# Editing a nanobody against DsbH

The target was DsbH, a disulfide bond reductase from Bacteroidota, and the sequence used may represent a single domain of the protein.

Target sequence: MKWIVSCLLIFSVIAVKAQTSTPLDSSVWHSNYPAALEQAKETDKPLLMVFSGSDWCKPCIMLREQILVKPEFSDWARAHVVCVTLDFPSQKKNKLPQYQQQQNDSLAERFNPAGVFPLVVIIDKDENTLGTTGYKDITPVEYISELEKILNH

Starting nanobody sequence: DVQLVESGGGSVQAGGSLRLSCAASGRTSDIQTMAWFRQAPGKEREFVVAIVRAIKSTSYADSVKGRFTISVDNAKDTVYLQMNSLKPEDTAVYYCAALLEANLLSTEYNYWGLGTQVTVSS

The predicted pose of the binder on its target:
Amino acid sequence: MKWIVSCLLIFSVIAVKAQTSTPLDSSVWHSNYPAALEQAKETDKPLLMVFSGSDWCKPCIMLREQILVKPEFSDWARAHVVCVTLDFPSQKKNKLPQYQQQQNDSLAERFNPAGVFPLVVIIDKDENTLGTTGYKDITPVEYISELEKILNH
Amino acid sequence: DVQLVESGGGSVQAGGSLRLSCAASGRTSDIQTMAWFRQAPGKEREFVVAIVRAIKSTSYADSVKGRFTISVDNAKDTVYLQMNSLKPEDTAVYYCAALLEANLLSTEYNYWGLGTQVTVSS
């Protein structure tokens, strides 16, 4: 006499947790442009600036989640560039401090007059534009290869 | 799909004002840039102004700076063009355009309206 316990598979509702945004690596990314430019001069590195709309721009979110937060990008960036994030949120709850918004607006006038989002702008330590790129549906390693083409001309 | 319907065109004397509207309908949540273009008889279509709707950043053609103002009501998916100090050379068919990307300087747009006539007499 052995009773097979019919495991009624309780349909566990697997709560697929909505994946929260992974923060940008604070050891790589500046939000203060003067400090980033000073670091670029001290280390003799170019700046990589990203113009982003974190709460409205779908390809900006894809660039961040698929490339900018990945270890391959962070390790490369730490060695080769000084990174600056320049956010332009549209929602009231995400409003930046005024000094940050004014900085970002001023930099967009200089380096993103076309209002393209996302836009990646690489500048040298003298603030000359070396090149630009955007979001591409490619791997982090492939994206780095394109950035290196801009850096090497 | 997206449809764009312009309104507010008409005739006005030089120095006058008009306000154009462009109502978007359909899949409007994907629209990031809205713009006005114009085409005078015998001329190519030319850029007038664009706006990135989410952040309301704008770019104006030099010929209209200080006289024309674009605005957006995102709740109504509608853009407006306030045209002041109108000149005879502003006479054209005005077209609304929508772009699925944020780009103030794009020359290629995904959707176009049928246009509204503006006539400025001297």
């Amino acid at each position: 006499m052995k009773w097979i316990v019919s495991c009624l598979l309780i349909f566990s509702v697997i709560a697929v947790k909505a994946q929260t945004s992974t923060p940008l690596d604070s050891s790589v990314w500046h939000s203060n442009y003067p400090a980033a430019l000073e670091q670029a001069k001290e280390t003799d590195k170019p700046l990589l600036m990203v113009f982003s709309g974190s709460d409205w721009c779908k390809p900006c979110i894809m660039l961040r989640e698929q490339i900018l937060v990945k270890p391959e990008f962070s390790d490369w960036a730490r060695a080769h560039v000084v990174c600056v994030t320049l956010d332009f949120p549209s929602q009231k709850k995400n409003k930046l401090p005024q000094y940050q918004q004014q900085q970002n607006d001023s930099l967009a006038e200089r380096f993103n007059p076309a209002g393209v989002f996302p836009l990646v702008v690489i500048i040298d330590k003298d603030e000359n534009t070396l090149g630009t790129t955007g979001y591409k549906d490619i791997t982090p390693v492939e994206y780095i290869s394109e950035l290196e083409k801009i850096l090497n001309h | 799909d997206v449809q764009l319907v312009e309104s507010g065109g008409g005739s006005v004397q030089a120095g006058g004002s008009l306000r154009l509207s462009c109502a978007a309908s359909g899949r409007t949540s994907d629209i990031q840039t809205m713009a006005w273009f114009r085409q005078a008889p015998g001329k190519e279509r030319e850029f007038v102004v664009a706006i990135v709707r989410a952040i309301k950043s704008t770019s104006y053609a030099d010929s209209v700076k200080g006289r024309f103002t674009i605005s957006v009501d995102n709740a109504k998916d509608t853009v407006y063009l306030q045209m002041n100090s109108l000149k005879p050379e502003d006479t054209a068919v005005y077209y609304c355009a929508a772009l699925l990307e944020a780009n103030l300087l794009s020359t290629e747009y995904n959707y176009w309206g049928l246009g509204t006539q503006v006539t400025v007499s001297s």

The site was built mostly from loops, bringing together the target's Trp56, Phe88 and the stretch from Ala114 to Phe117, with the helical Lys58 alongside. In the starting model, the nanobody's CDR1 formed a salt bridge from Asp30 to Lys58, CDR2 rested on the aromatic residues, and CDR3 ran along the Ala114–Phe117 stretch. Numbering is sequential along each chain, without an antibody numbering scheme, and every edit was made in the binder.

All structures and effects described here were predicted by computation, and none was measured.

## Trial 1: Ala54→Ser and Leu105→Ala

Ala54→Ser in CDR2, together with Leu105→Ala in CDR3, was predicted to be harmless but no improvement. Ser54 lay against the target's Trp56 as alanine had, and Ala105 still reached the target's Ala114. Most of the leucine side chain therefore seemed dispensable. The starting design remained the current lead.

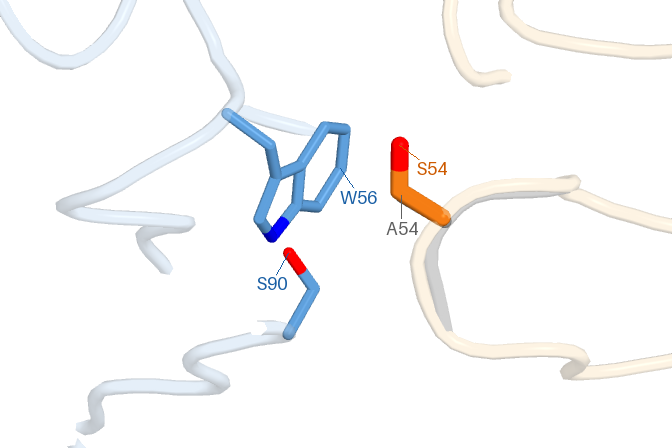
Ala54→Ser near the target's Trp56 and Ser90, with the old side chain in gray, the new one in orange and target residues in blue. Here and below, any dashes link polar atoms that lie close in one sampled model; the text follows the consensus of the predictions, so the two can differ.

## Trial 2: Asn103→Glu and Leu104→Ile

The CDR3 edits Asn103→Glu and Leu104→Ile were predicted to weaken binding sharply. Asn103 had rested on the target's Val116, while Leu104 had touched Ala114 and Gly115 and hydrogen-bonded to Ala114 through the backbone. The variant could not be placed reliably. A charge beside valine or a β-branched residue in the backbone pairing might have been responsible.

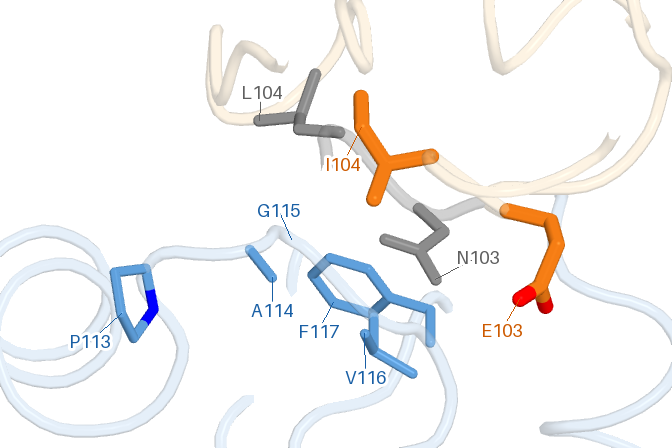
Asn103→Glu and Leu104→Ile beside the target's Pro113–Phe117 stretch.

## Trial 3: Ile55→Met and Leu105→Phe

With Ile55→Met and Leu105→Phe, the design scored far below the current lead. Ile55 in CDR2 had nestled among the target's Trp56, Phe88 and Phe117, and Leu105 had touched Ala114. No dependable binding geometry emerged. Flexible methionine may have fitted the aromatic cluster less well than compact isoleucine, although the new phenylalanine could also have interfered.

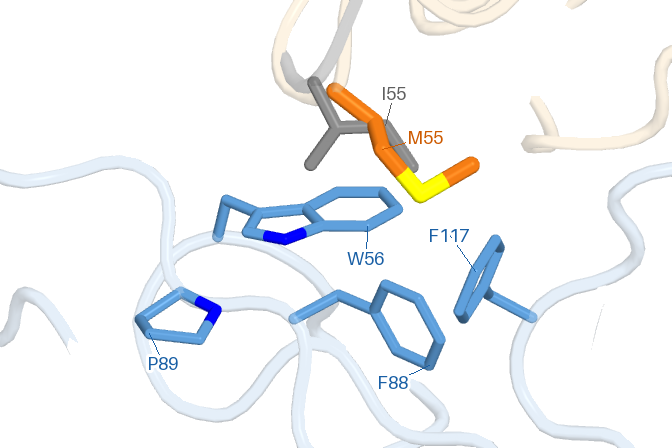
Ile55→Met, overlaid on the earlier design's pose, with the target's Trp56, Phe88, Pro89 and Phe117.

## Trial 4: Val52→Ile

Val52→Ile in CDR2 was predicted to strengthen binding greatly. Valine had contacted only the target's Trp56, whereas isoleucine also reached Gly115 and Phe117. The extra carbon probably filled space between the aromatic rings, burying more nonpolar surface while preserving the branched shape. This variant became the current lead.

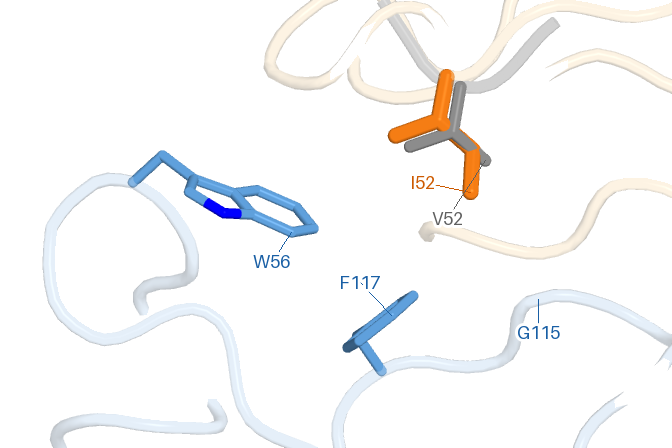
Val52→Ile with the target's Trp56, Gly115 and Phe117.

## Trial 5: Ala102→Tyr and Leu105→Val

Combining Ala102→Tyr with Leu105→Val in CDR3 was expected to reduce affinity substantially. Ala102 had sat against the target's Trp56 and Phe117, with a backbone hydrogen bond to Phe117. Tyrosine kept the side-chain packing and extended to the target's Cys57 and Pro59, but the hydrogen bond disappeared. Val105 still touched Ala114. The large ring may have pushed the loop out of position, which would explain why wider contact did not help, but the valine's share was unknown.

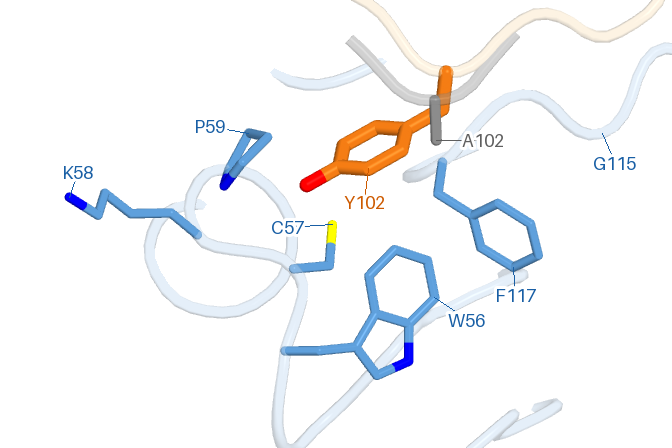
Ala102→Tyr with the target's Trp56, Cys57, Pro59 and Phe117.

## Trial 6: Leu104→Phe

Leu104→Phe was predicted to be tolerated, leaving binding about level. In the current lead, Leu104 contributed a backbone hydrogen bond to the target's Ala114. Phenylalanine preserved it and added packing against Ala114 and Gly115, while the binder's Asn103 gained a backbone bond to Gly115. These additions brought no evident benefit, and the edit was not kept.

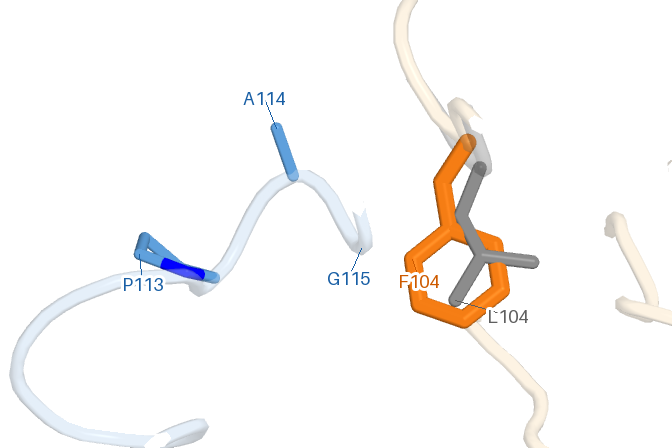
Leu104→Phe beside the target's Pro113, Ala114 and Gly115.

## Trial 7: Ile52→Thr

Ile52→Thr was predicted to be highly damaging. Isoleucine's contacts with the target's Trp56, Gly115 and Phe117 gave way to an uncertain placement of the whole binder. Threonine resembles valine in shape but carries a hydroxyl, so the order of isoleucine, valine and then threonine suggested that this spot rewarded both nonpolar character and sufficient volume.

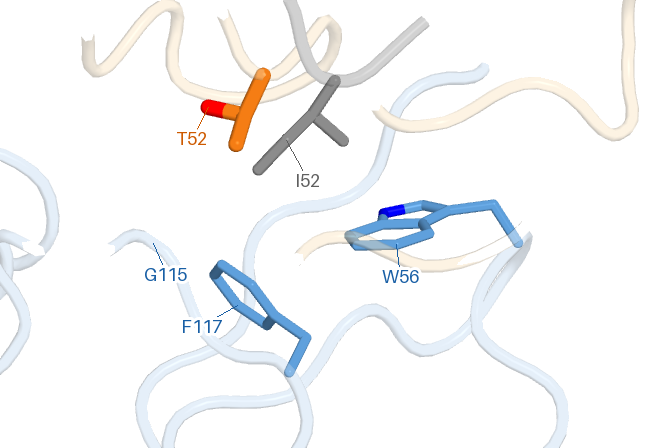
Ile52→Thr with the target's Trp56, Gly115 and Phe117.

## Trial 8: Gln32→Lys and Asn103→Tyr

Gln32→Lys in CDR1 and Asn103→Tyr in CDR3 together scored well below the current lead, by a large margin. Gln32 had only grazed the target's Trp56 and Pro59, and Asn103 had lain on Val116. The variant found no convincing pose. The new lysine might have been repelled by the target's nearby Lys58, but the effects of the two edits could not be separated.

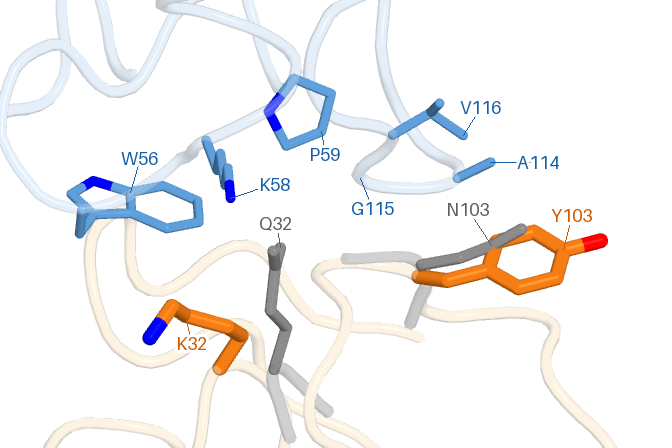
Gln32→Lys and Asn103→Tyr with the target's Trp56, Lys58, Pro59 and Val116.

## Trial 9: Ala102→Pro and Leu104→Thr

A steep loss of affinity was expected from Ala102→Pro with Leu104→Thr. Both original residues had hydrogen-bonded to the target's backbone, Ala102 at Phe117 and Leu104 at Ala114, and the variant's position was poorly defined. Proline lacks an amide hydrogen and restricts the chain, while threonine branches close to it. Either could have disturbed the way CDR3 paired with the target loop.

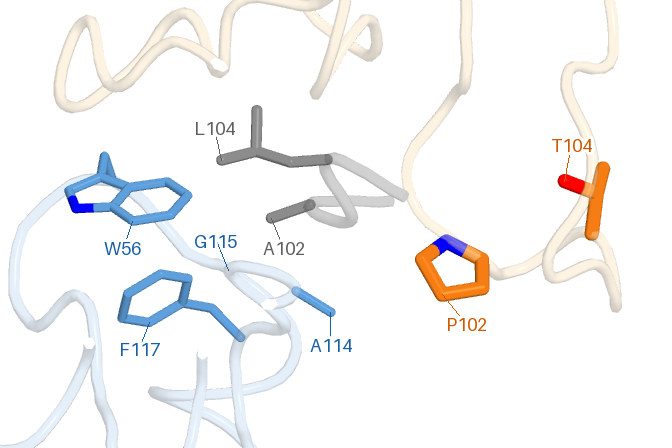
Ala102→Pro and Leu104→Thr, overlaid on the earlier design's pose, with the target's Trp56, Ala114, Gly115 and Phe117.

## Trial 10: Gln32→Ser and Ala102→Arg

Gln32→Ser paired with Ala102→Arg was predicted to be very harmful. No trustworthy complex was obtained. Gln32 had made only glancing contact with the target, whereas Ala102 had fitted closely against Trp56 and Phe117. That made the long, charged arginine the likelier cause, though it was not tried alone.

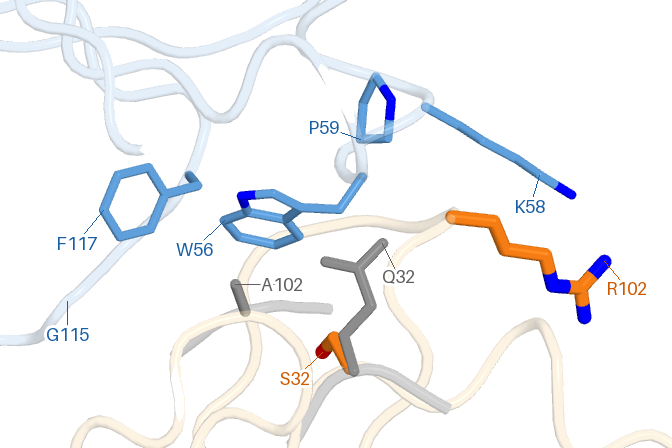
Gln32→Ser and Ala102→Arg, overlaid on the earlier design's pose, with the target's Trp56, Lys58, Pro59 and Phe117.

## Trial 11: Ala54→Ser and Leu105→Met

Ala54→Ser, this time with Leu105→Met, scored about level with the current lead. Ser54 kept the contact with the target's Trp56 and Met105 the one with Ala114, although the binder's Ile52 no longer touched Gly115. As in trial 1, position 54 accepted a small polar residue and position 105 seemed to have room for variation. Neither edit was carried forward.

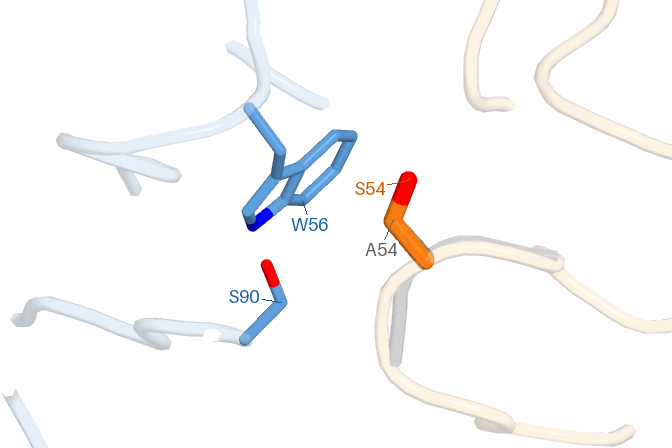
Ala54→Ser near the target's Trp56 and Ser90.

## Trial 12: Ala102→His and Asn103→Gly

The neighboring edits Ala102→His and Asn103→Gly were predicted to weaken binding severely. The original pair had covered the target's Trp56, Val116 and Phe117, but the variant settled into no clear arrangement. Histidine may have crowded the aromatic rings, while glycine removed the side chain facing Val116 and could have loosened the loop.

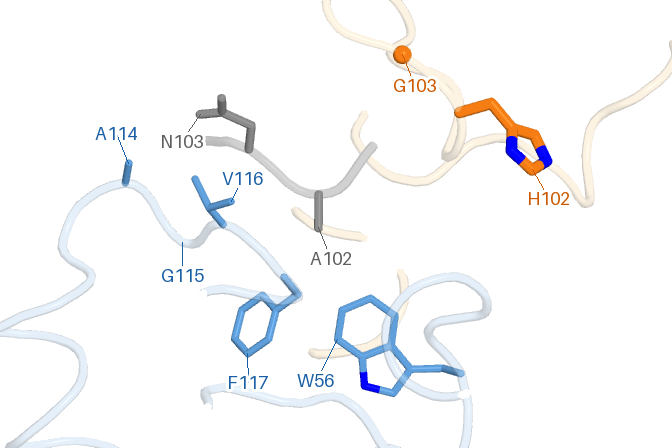
Ala102→His and Asn103→Gly, overlaid on the earlier design's pose, with the target's Trp56, Val116 and Phe117.

## Trial 13: Gln32→Val and Ile55→Val

Gln32→Val with Ile55→Val was expected to leave affinity essentially unchanged. Val32 just brushed the target's Trp56. Val55 held on to Trp56 and Phe88 but fell short of Phe117, and the binder's Ala102 lost its backbone bond to Phe117. A smaller branched hydrophobe apparently sufficed at 55, and that hydrogen bond was evidently not indispensable. The current lead stayed as it was.

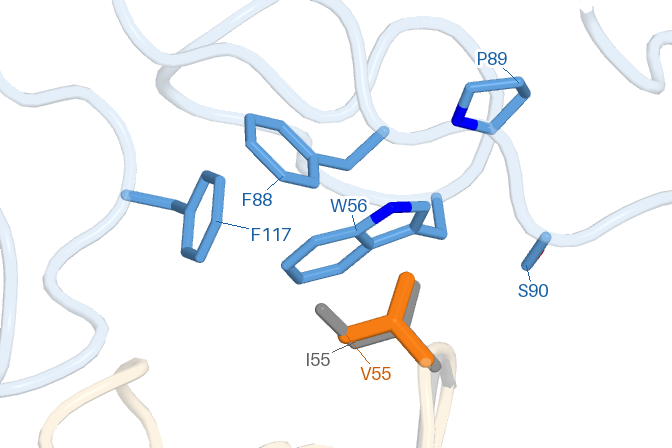
Ile55→Val with the target's Trp56, Phe88, Ser90 and Phe117.

## Trial 14: Ile55→Gly

On its own, Ile55→Gly was predicted to be strongly damaging. Glycine left no side chain to meet the target's Trp56, Phe88 and Phe117, and the binder could no longer be positioned with confidence. Since valine had been tolerated, this aromatic cluster probably needed a compact nonpolar group to fill it.

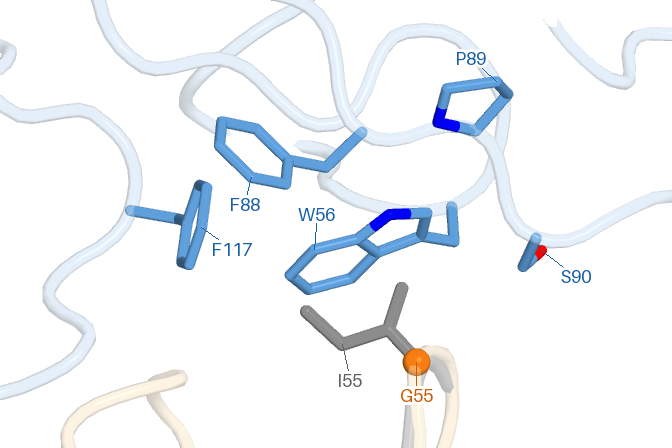
Ile55→Gly, overlaid on the earlier design's pose, with the target's Trp56, Phe88, Ser90 and Phe117.

## Trial 15: Ser29→Phe and Leu100→Lys

Ser29→Phe in CDR1 and Leu100→Lys in CDR3 were predicted to be harmless as a pair, with no gain. Neither position touched the target consistently before or after, which probably explained why such large chemical changes mattered so little. They were not retained.

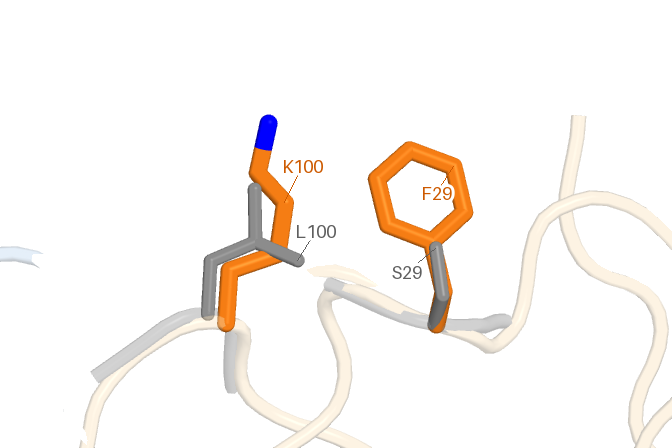
Ser29→Phe and Leu100→Lys, with no target residue close enough to be drawn.

## Trial 16: Ile52→Val and Ala102→His

The variant carrying Ile52→Val and Ala102→His scored far below the current lead. Both positions had packed against the target's Trp56 and Phe117, and no reliable pose remained. Returning to valine gave up the gain of trial 4, but the starting design had still formed a defined complex with valine there. This variant differed from that design only by His102, which pointed to the histidine as a poor fit in its own right.

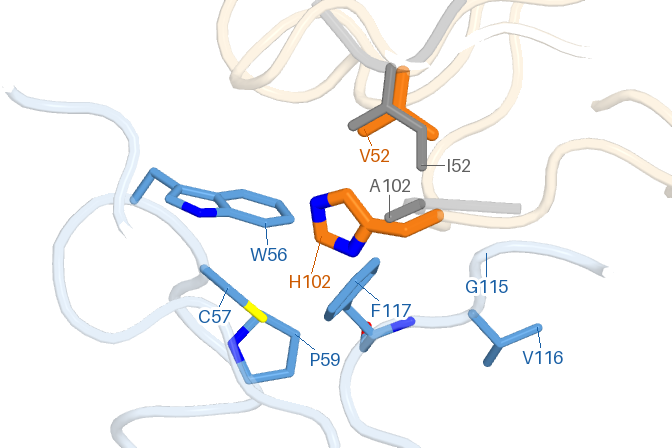
Ile52→Val and Ala102→His with the target's Trp56, Pro59, Gly115 and Phe117.

## Trial 17: Lys56→Gly and Asn103→Phe

Lys56→Gly in CDR2, combined with Asn103→Phe in CDR3, was expected to enhance affinity. The binder's residue 56 made no consistent target contact in either form. Phe103 kept asparagine's contact with the target's Val116 and added Ala114. New backbone hydrogen bonds joined the binder's Leu104 to Gly115 and Leu105 to Ala114, while Ile52 lost touch with Gly115.

A nonpolar ring may have helped seat CDR3 along this loop, but glycine could also have relaxed CDR2, so neither edit could be credited alone. The similar tyrosine had fared badly in trial 8, perhaps because of its hydroxyl or the accompanying Lys32. Both new edits entered the current lead.

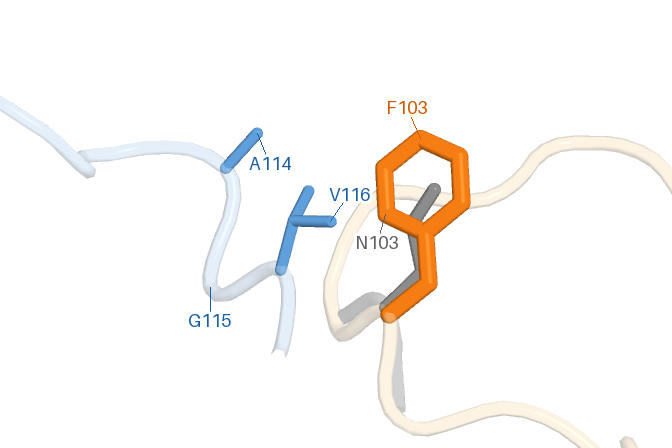
Asn103→Phe beside the target's Ala114, Gly115 and Val116.

## Trial 18: Ser57→Arg and Leu105→Arg

Ser57→Arg in CDR2 and Leu105→Arg in CDR3 were together predicted to strengthen binding. Ser57 had lacked a lasting contact, whereas Arg57 formed a salt bridge with the target's Asp105 and lay against Phe117. The binder's Arg105 preserved leucine's packing and backbone bond with Ala114. The new contacts made Arg57 the more plausible source of the gain, with its long side chain covering the ring and its charged tip reaching the acid, though it was not tested separately. Both edits were kept.

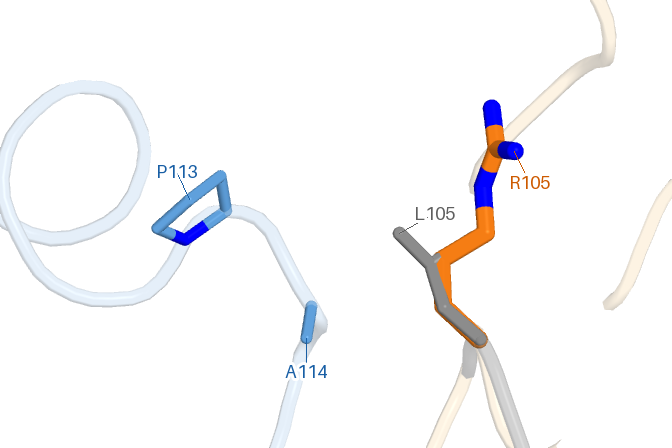
Leu105→Arg beside the target's Pro113 and Ala114.

## The final design and what the target favors

The best design came from trial 18 and carried Val52→Ile, Lys56→Gly, Ser57→Arg, Asn103→Phe and Leu105→Arg. It was predicted to bind far better than the starting nanobody, with a confidently modelled interface.

Final nanobody sequence: DVQLVESGGGSVQAGGSLRLSCAASGRTSDIQTMAWFRQAPGKEREFVVAIIRAIGRTSYADSVKGRFTISVDNAKDTVYLQMNSLKPEDTAVYYCAALLEAFLRSTEYNYWGLGTQVTVSS

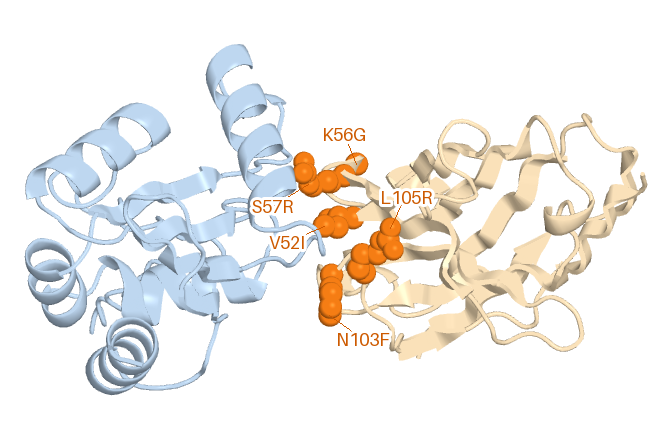
The whole final complex, with the target in pale blue, the binder in pale orange and side chains that differ from the start as orange spheres.

The predictions favored close nonpolar packing around the target's Trp56, Phe88 and Phe117. On the binder, that meant isoleucine at 52, isoleucine or valine at 55, a small residue at 54 and alanine at 102. They also favored a CDR3 whose backbone paired with the target's Ala114–Phe117 stretch. The best combination put phenylalanine at 103 over Val116 and arginine at 57 within reach of the target's Asp105, though each arrived with a second edit. Binder position 104 accepted leucine or phenylalanine, and 105 accepted alanine, leucine, methionine or arginine.

The predictions argued most directly against polar threonine at 52, glycine at 55 and histidine at 102. Other bulky residues or proline at 102, and β-branched residues at 104 or 105, also appeared only in designs that scored poorly, but always alongside another edit, so the case against them was less certain.